# Design review: a minibinder against PurS

The target is PurS, a subunit of the purine biosynthesis enzyme phosphoribosylformylglycinamidine synthase, here from Nitrososphaerota. Its site is an exposed strand edge beside helical surfaces, mixing aliphatic side chains with arginines. All structures here are predicted, and every verdict on binding is computed from them rather than measured.

Target sequence: MSAAAAGLAEYDVTVTIENREGLADPEGETILRDLVLRSGRGGVRSVRTARILRIRVEAADARAAEADVERLCSELRLYNPLVSRASVRAEGAQ

Starting 73-residue binder: DEKVELVGANIDEAEIGGKRYWVFKFYFRAKKDGYEFDIEILFLFEADEEPTDEEIKRLLELAKKAADRLINQ

In silico complex, binder last:
Amino acid sequence: MSAAAAGLAEYDVTVTIENREGLADPEGETILRDLVLRSGRGGVRSVRTARILRIRVEAADARAAEADVERLCSELRLYNPLVSRASVRAEGAQ
Amino acid sequence: DEKVELVGANIDEAEIGGKRYWVFKFYFRAKKDGYEFDIEILFLFEADEEPTDEEIKRLLELAKKAADRLINQ
């Protein structure tokens, strides 16, 4: 209620976390090796992994929402920026 | 307290760069430090055949561990 009076709106923010280009996907490699060993199945050629986080926040605009969530990801250590990248996108909440 | 709950799963087929992929999505709801997150763990399998039931069960186990790790690091 006070957010609307202060000029804040709700945003649904999506964070897509994936491995940086050119780096291995160790989780994917482990999964592939594990499945081949357990099943004897030779038809799986690769496994890649990704993580998507979604959170609703209040902010003045979409860019402010994105900046707030970027800071939150860093503070909560939700990914390692040395090996992963995150793409952050805000949309107005319905 | 940080809790992670499985709320759904989905498998789709996709073609990317002429290669066939099976896309697994595992959906979780989680809390960390007072924040609520929806978490989606994706596995992309490059294979001609759909993963077996045994492989799917293993992927779910791994997805839950990944979601737990993401919240509890």
């Amino acid at each position: 209620m006070s957010a609307a009076a202060a000029g804040l709106a709700e945003y649904d923010v999506t964070v897509t976390i994936e491995n940086r280009e050119g780096l291995a996907d160790p989780e994917g490699e482990t999964i592939l090796r594990d499945l081949v060993l357990r099943s004897g199945r030779g038809g799986v050629r690769s496994v890649r992994t990704a993580r998507i986080l979604r959170i609703r926040v209040e902010a003045a605009d979409a860019r402010a929402a994105e900046a707030d969530v970027e800071r939150l990801c860093s503070e909560l250590r939700l990914y390692n920026p040395l090996v992963s990248r995150a793409s952050v996108r805000a949309e107005g909440a319905q | 307290d940080e809790k992670v709950e499985l709320v759904g799963a989905n498998i789709d087929e996709a073609e990317i760069g002429g290669k066939r992929y099976w896309v697994f999505k595992f959906y979780f709801r989680a809390k960390k430090d007072g924040y609520e997150f929806d978490i989606e763990i994706l596995f992309l399998f490059e294979a001609d055949e759909e993963p077996t039931d045994e492989e799917i069960k293993r992927l779910l186990e791994l997805a839950k561990k990944a979601a737990d790790r993401l919240i509890n690091q």

The binder's third strand pairs with the target's edge strand through backbone hydrogen bonds, while its helix lies against target Ile31 and Leu35. Each candidate mutates the best design so far and is compared with it. Mutations always refer to the binder.

## 1. L44W

Binder Leu44, on the pairing strand, hydrogen-bonds through its backbone to target Arg48 and rests against that residue. Tryptophan is predicted to be tolerated, without gain, and is not kept. It preserves both contacts and reaches target Ala50, suggesting spare room here.

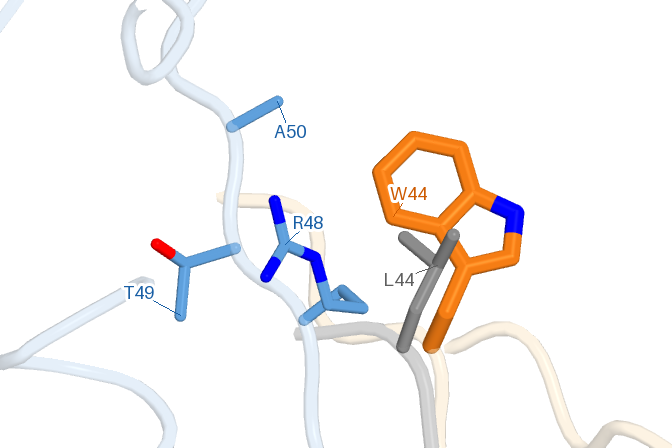
L44W beside target Arg48, Thr49 and Ala50, with the old side chain gray, the new one orange and the target blue. Only one of the repeated predictions is pictured each time, with dashes for its possible hydrogen bonds; a bond that most other predictions lack is treated as absent in the text.

## 2. L44Q

The same leucine against target Arg48 becomes polar glutamine. Predicted binding is about level, so leucine stays. Gln44 keeps the backbone bond but gives up the packing, and binder Leu42 loses target Ile52. Backbone pairing probably matters more here than the side chain.

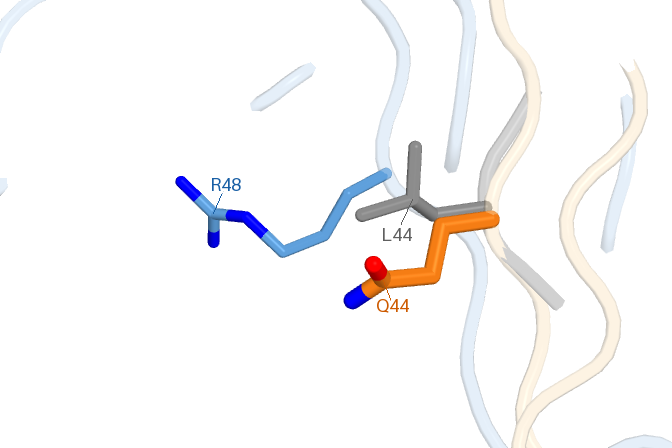
L44Q beside target Arg48.

## 3. E46I

Binder Glu46 ends the strand, pairing with the backbone of target Arg45 and Ser46. Its side chain forms a salt bridge with the arginine and a hydrogen bond with the serine. Isoleucine is predicted to be severely damaging and is dropped. Only the backbone bonds survive, and binder Tyr35 loses target Ile55. A branched hydrophobe may fit this polar spot badly, though the contacts alone do not establish the cause.

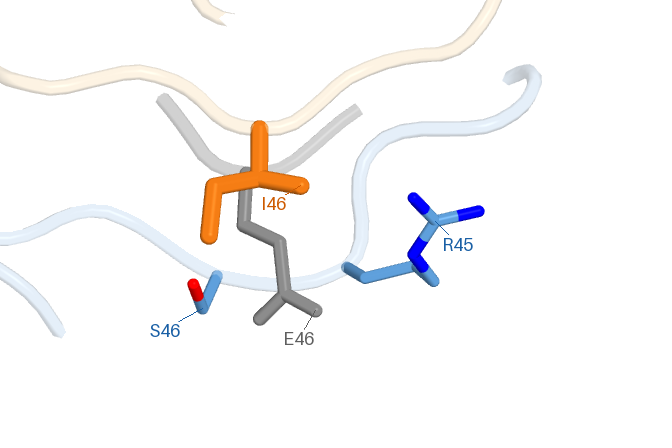
E46I with target Arg45 and Ser46.

## 4. D38E and Q73N

Binder Asp38 pairs with the backbone of target Arg54, and the terminal Gln73 hydrogen-bonds to that of target Arg77. The candidate performs about equally in silico and is set aside. Both bonds persist, as might be expected from such conservative swaps.

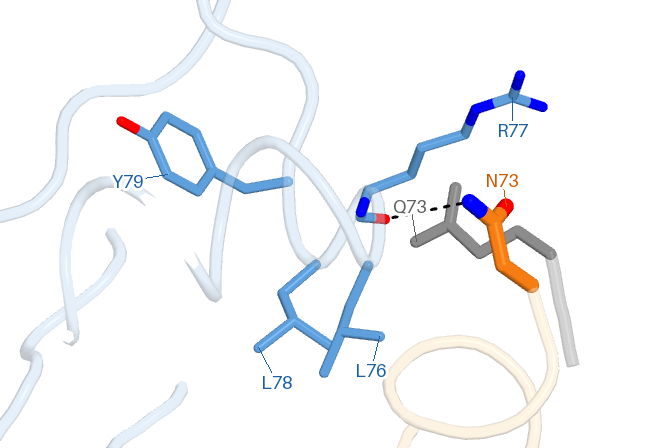
Q73N near target Leu76, Arg77, Leu78 and Tyr79.

## 5. E49D

Glu49, in a binder loop, only grazes target Arg41. Shortening it is predicted to be tolerated but no better, so glutamate remains. Asp49 gains a backbone hydrogen bond to that arginine, perhaps too exposed to add much.

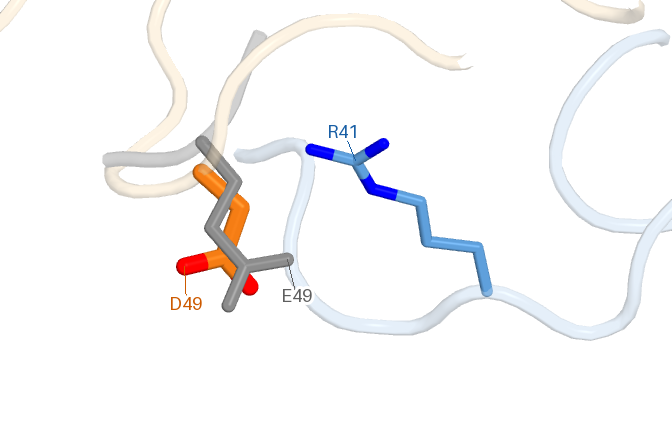
E49D beside target Arg41.

## 6. I39V

Binder Ile39 sits on the pairing strand against target Leu53. The valine variant is expected to be a stronger binder and becomes the best design so far. Val39 holds the same contact, while binder Phe37 trades target Leu72 and Leu76 for Leu53, and binder Tyr35 leaves target Ile55. Removing a methyl group may let this hydrophobic cluster settle more comfortably.

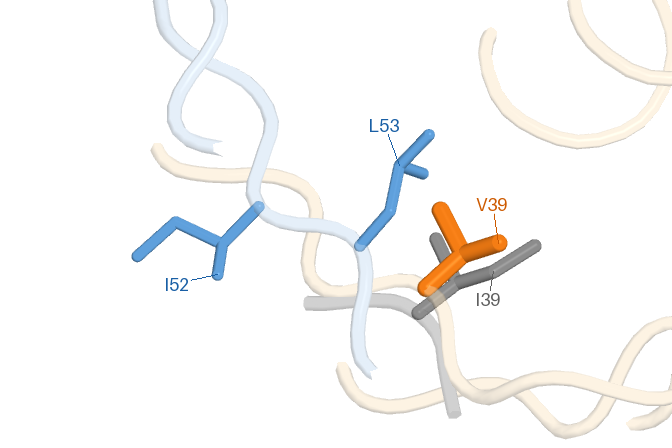
I39V with target Ile52 and Leu53.

## 7. F37Y

Binder Phe37 now nestles among target Leu53, Ile55 and Leu78. Adding a hydroxyl is predicted to be highly damaging, and phenylalanine stays. Tyr37 touches target Ile55 and Leu72 instead, and binder Lys32 loses its hold on target Leu76. The aliphatic patch probably accommodates a polar group poorly, displacing the ring.

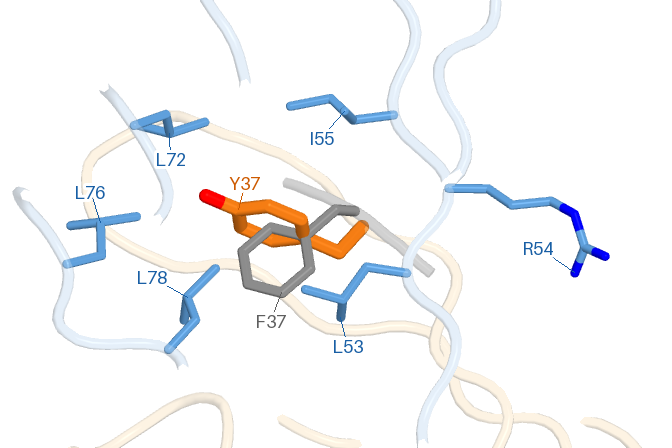
F37Y among target Leu53, Arg54, Ile55, Leu72, Leu76 and Leu78.

## 8. L42N, L44K and E46R

Along the binder strand, Leu42 covers target Ala50 and Ile52, Leu44 lies on target Arg48, and Glu46 engages target Arg45 and Ser46. This candidate underperforms badly in silico and is discarded. Asn42 and Lys44 retain only backbone bonds, Arg46 loses its pairing, and binder Asp48 loses its salt bridge to target Arg45. Repulsion from the target's arginines is plausible, but no single mutation is isolated.

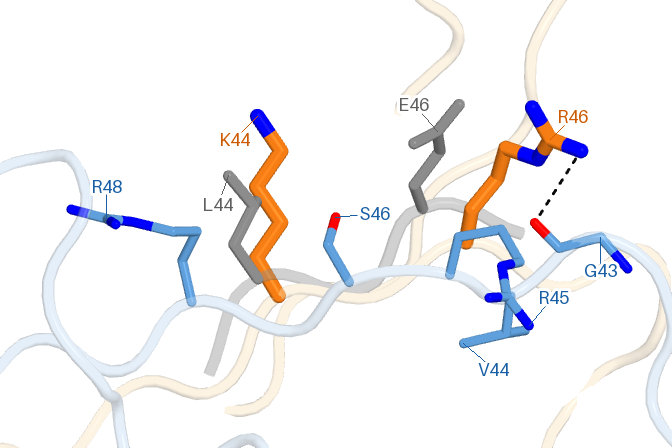
E46R and L44K near target Gly43, Val44, Arg45, Ser46 and Arg48.

## 9. E36P and F45L

On the same strand, binder Glu36 merely brushes target Ile55, while Phe45 contacts target Leu35, Val44 and Val47. The pair is predicted to be advantageous, and both are carried forward. Pro36 remains peripheral, and Leu45 keeps the two valines. On the binder helix, Leu59 now reaches target Leu35 and Leu62 reaches target Asp34, although Leu70 loses some packing. The smaller leucine may let the helix approach, or proline may stiffen the strand's start.

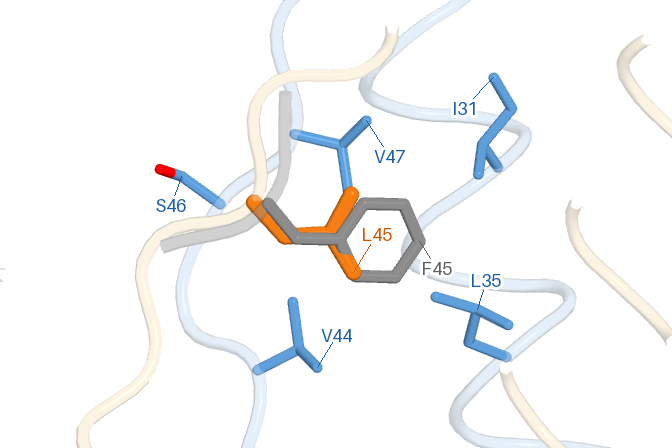
F45L with target Ile31, Leu35, Val44, Ser46 and Val47.

## 10. P36E, L45F and E46L

Two reversions, at the peripheral Pro36 and at Leu45 on the target's valines, accompany replacement of binder Glu46, the partner of target Arg45 and Ser46. The result is expected to be a much weaker binder and is not kept. Phe45 regains target Leu35, while Leu46 keeps its backbone bonds but has no polar side-chain contacts. Undoing the previous gain probably explains part of the drop, and a bulky hydrophobe at 46 may add to it.

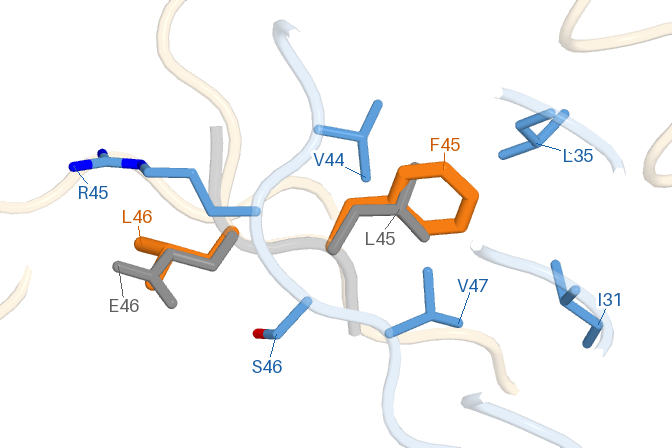
E46L and L45F near target Ile31, Leu35, Val44, Arg45, Ser46 and Val47.

## 11. D38N, L44Y and L62Y

Binder Asp38 and Leu44 pair with target Arg54 and Arg48, respectively, and Leu62 on the helix touches target Ile31 and Asp34. Together the mutations outperform in silico, giving a new best design so far. Asn38 and Tyr44 keep their predecessors' contacts, while Tyr62 adds a hydrogen bond to target Asp34. A ring tipped with a hydroxyl plausibly suits that mixed surface, but the three changes share the credit.

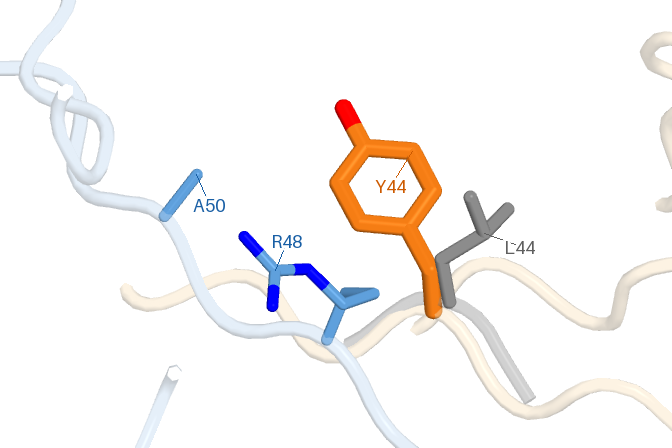
L44Y beside target Arg48 and Ala50.

## 12. E40Q, E55D and L59A

Binder Glu40 pairs with target Ile52 and forms a salt bridge with target Arg54. On the helix, Glu55 meets target Leu35 and Arg41, while Leu59 only skims the target. The combination is predicted to be severely damaging and is dropped. No reliable complex emerges, so new contacts cannot be read. Neutralizing Glu40 or weakening the helix's packing at Leu59 could be responsible.

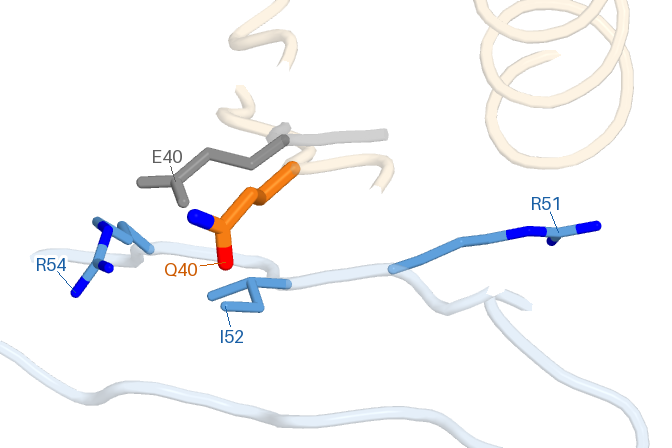
E40Q laid onto the earlier design's pose, near target Arg51, Ile52 and Arg54.

## 13. F37Y, F43M and D48Q

Binder Phe37 contacts target Ile55 and Leu78, Phe43 covers target Ile31 and Thr49, and the loop residue Asp48 forms a salt bridge with target Arg45. The candidate falls far behind in silico, and none of it is kept. Tyr37 again loses Leu78, Met43 loses Thr49, and Gln48 loses the salt bridge. Since F37Y was damaging alone, it may account for much of this.

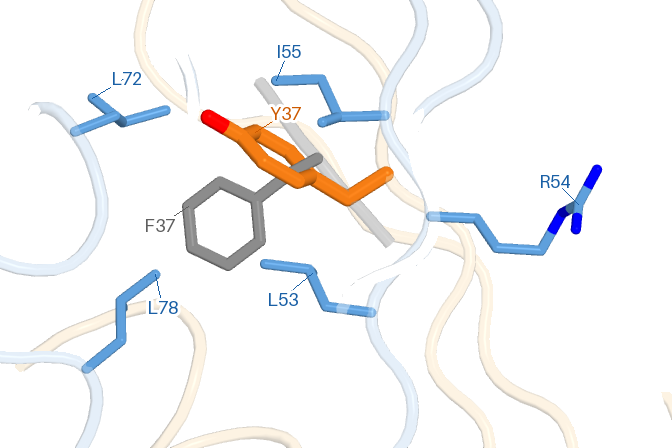
F37Y with target Leu53, Arg54, Ile55, Leu72 and Leu78.

## 14. D33W and Y62H

Asp33, in a binder loop, leans on target Leu76, while binder Tyr62 engages target Ile31 and Asp34. This variant is expected to be a weaker binder and is set aside. Both replacements keep those contacts, including the hydrogen bond, though binder Tyr35 shifts from target Leu76 to Ile55. The contacts offer no clear explanation.

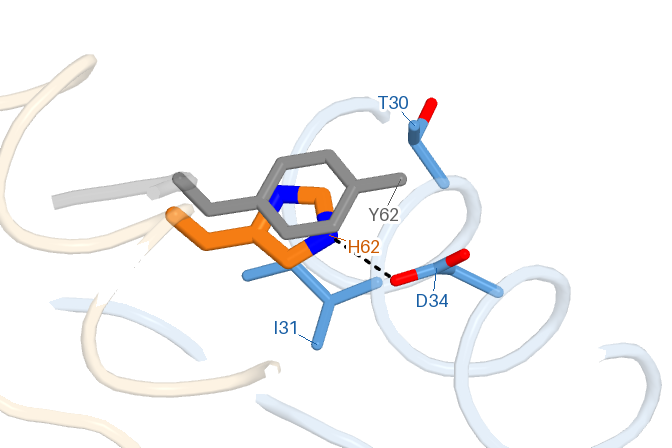
Y62H with target Thr30, Ile31 and Asp34.

## 15. E46A

Binder Glu46, with its salt bridge to target Arg45 and hydrogen bond to target Ser46, is cut back to alanine. The change is predicted to be tolerated, with no advantage, so glutamate stays. Ala46 makes only backbone bonds, as Ile46 did. The salt bridge therefore looks dispensable, and isoleucine's penalty more likely comes from its bulk or shape.

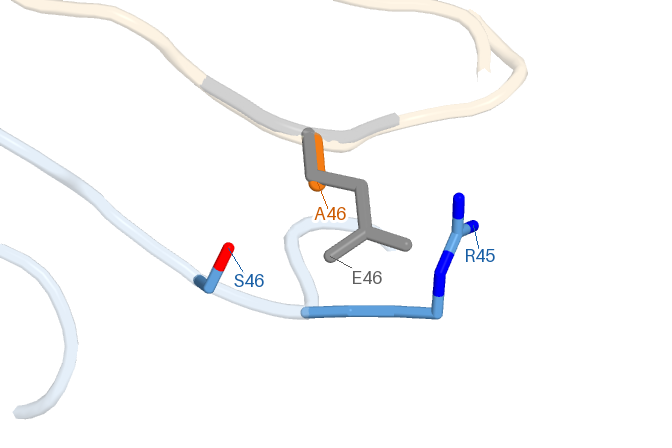
E46A beside target Arg45 and Ser46.

## 16. E55D

On the binder helix, Glu55 touches target Leu35 and forms a salt bridge with target Arg41. Aspartate leaves predicted binding essentially unchanged and is not adopted. It loses the leucine but keeps the salt bridge, so either acid seems to serve. This shifts suspicion in candidate 12 toward E40Q and L59A.

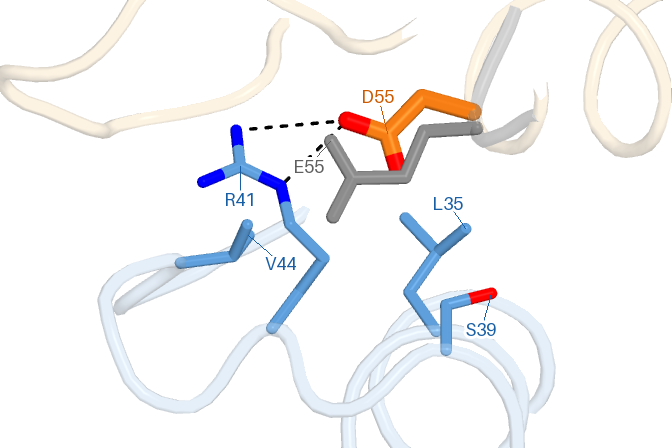
E55D near target Leu35, Ser39, Arg41 and Val44.

## 17. F43W and P51Y

Binder Phe43 lies against target Ile31 and Thr49, whereas the loop residue Pro51 has no lasting target contact. The pair is predicted to be highly damaging and is discarded. Trp43 extends to target Glu27, binder Tyr62 loses its hydrogen bond to target Asp34, and Tyr51 stays off the interface. The larger ring may crowd its neighbors, or losing proline may loosen the loop.

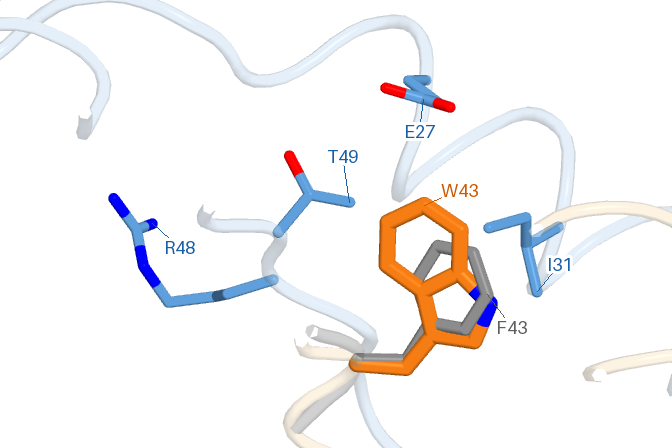
F43W among target Glu27, Ile31, Arg48 and Thr49.

## 18. K32R and L59E

Lys32, on the binder's second strand, rests on target Leu76 and hydrogen-bonds to its backbone. Binder Leu59 sits just within reach of target Ile31 and Leu35. The candidate underperforms sharply in silico and is dropped. Its placement on the target is too uncertain to interpret. A charge at 59 could disturb hydrophobic packing, and candidate 12 also lost this leucine, but neither tests it alone.

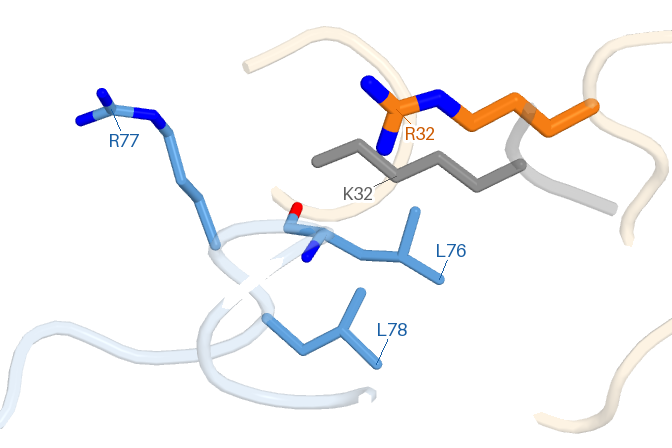
K32R laid onto the earlier design's pose, near target Leu76, Arg77 and Leu78.

## 19. L45I and L70W

Binder Leu45 contacts target Val44 and Val47, and Leu70, late in the helix, touches target Leu78. The mutations are predicted to be tolerated without improvement and are not kept. Ile45 holds both valines, while Trp70 adds target Leu53 and a hydrogen bond to the Leu78 backbone. Binder Lys32 loses target Leu76, however, so gains and losses may cancel.

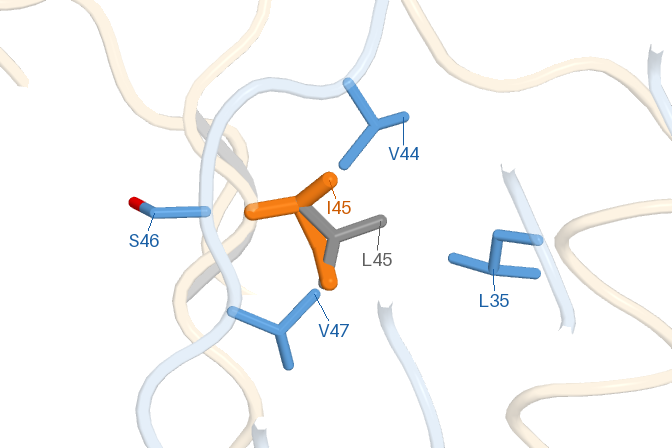
L45I near target Leu35, Val44, Ser46 and Val47.

## The resulting design

Candidate 11 is the overall best, carrying E36P, D38N, I39V, L44Y, F45L and L62Y. Its interface is confidently modelled, and it is expected to be a much stronger binder than the starting design.

Final sequence: DEKVELVGANIDEAEIGGKRYWVFKFYFRAKKDGYPFNVEILFYLEADEEPTDEEIKRLLEYAKKAADRLINQ

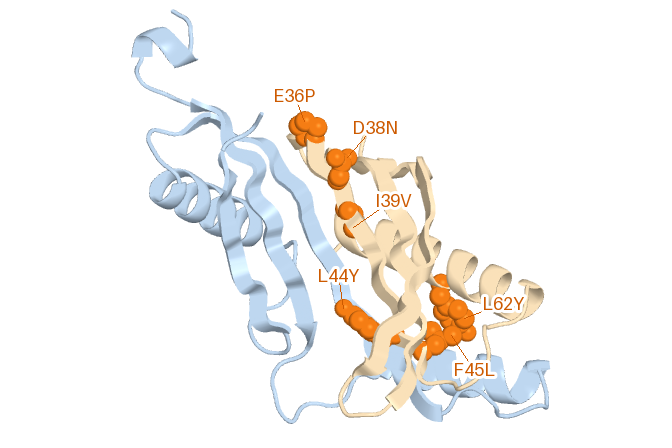
The whole final complex, with the target pale blue, the binder pale orange and the side chains that differ from the start as orange spheres.

## What this target wants

The predictions favor continuous backbone pairing from binder positions 38, 40, 42, 44 and 46 to the target strand between Arg54 and Arg45. Position 44 accepts leucine, glutamine or an aromatic. Position 46 accepts glutamate or alanine, but fares poorly with isoleucine and in combinations carrying leucine or arginine.

Between these, the models prefer well-fitted hydrophobes: phenylalanine at 37 against target Ile55 and Leu78, and valine at 39 against target Leu53. With less isolated evidence, they support phenylalanine at 43 over target Ile31, leucine or isoleucine at 45 on the target's valines, and tyrosine at 62 facing target Asp34.

Acids at binder positions 40, 48 and 55 complement the target's arginines, and retaining Leu59 looks prudent, though none is shown to be essential alone. The predictions argue against a hydroxyl at 37 and, more tentatively, against a larger ring at 43 or added positive charge near target Arg45 and Arg48.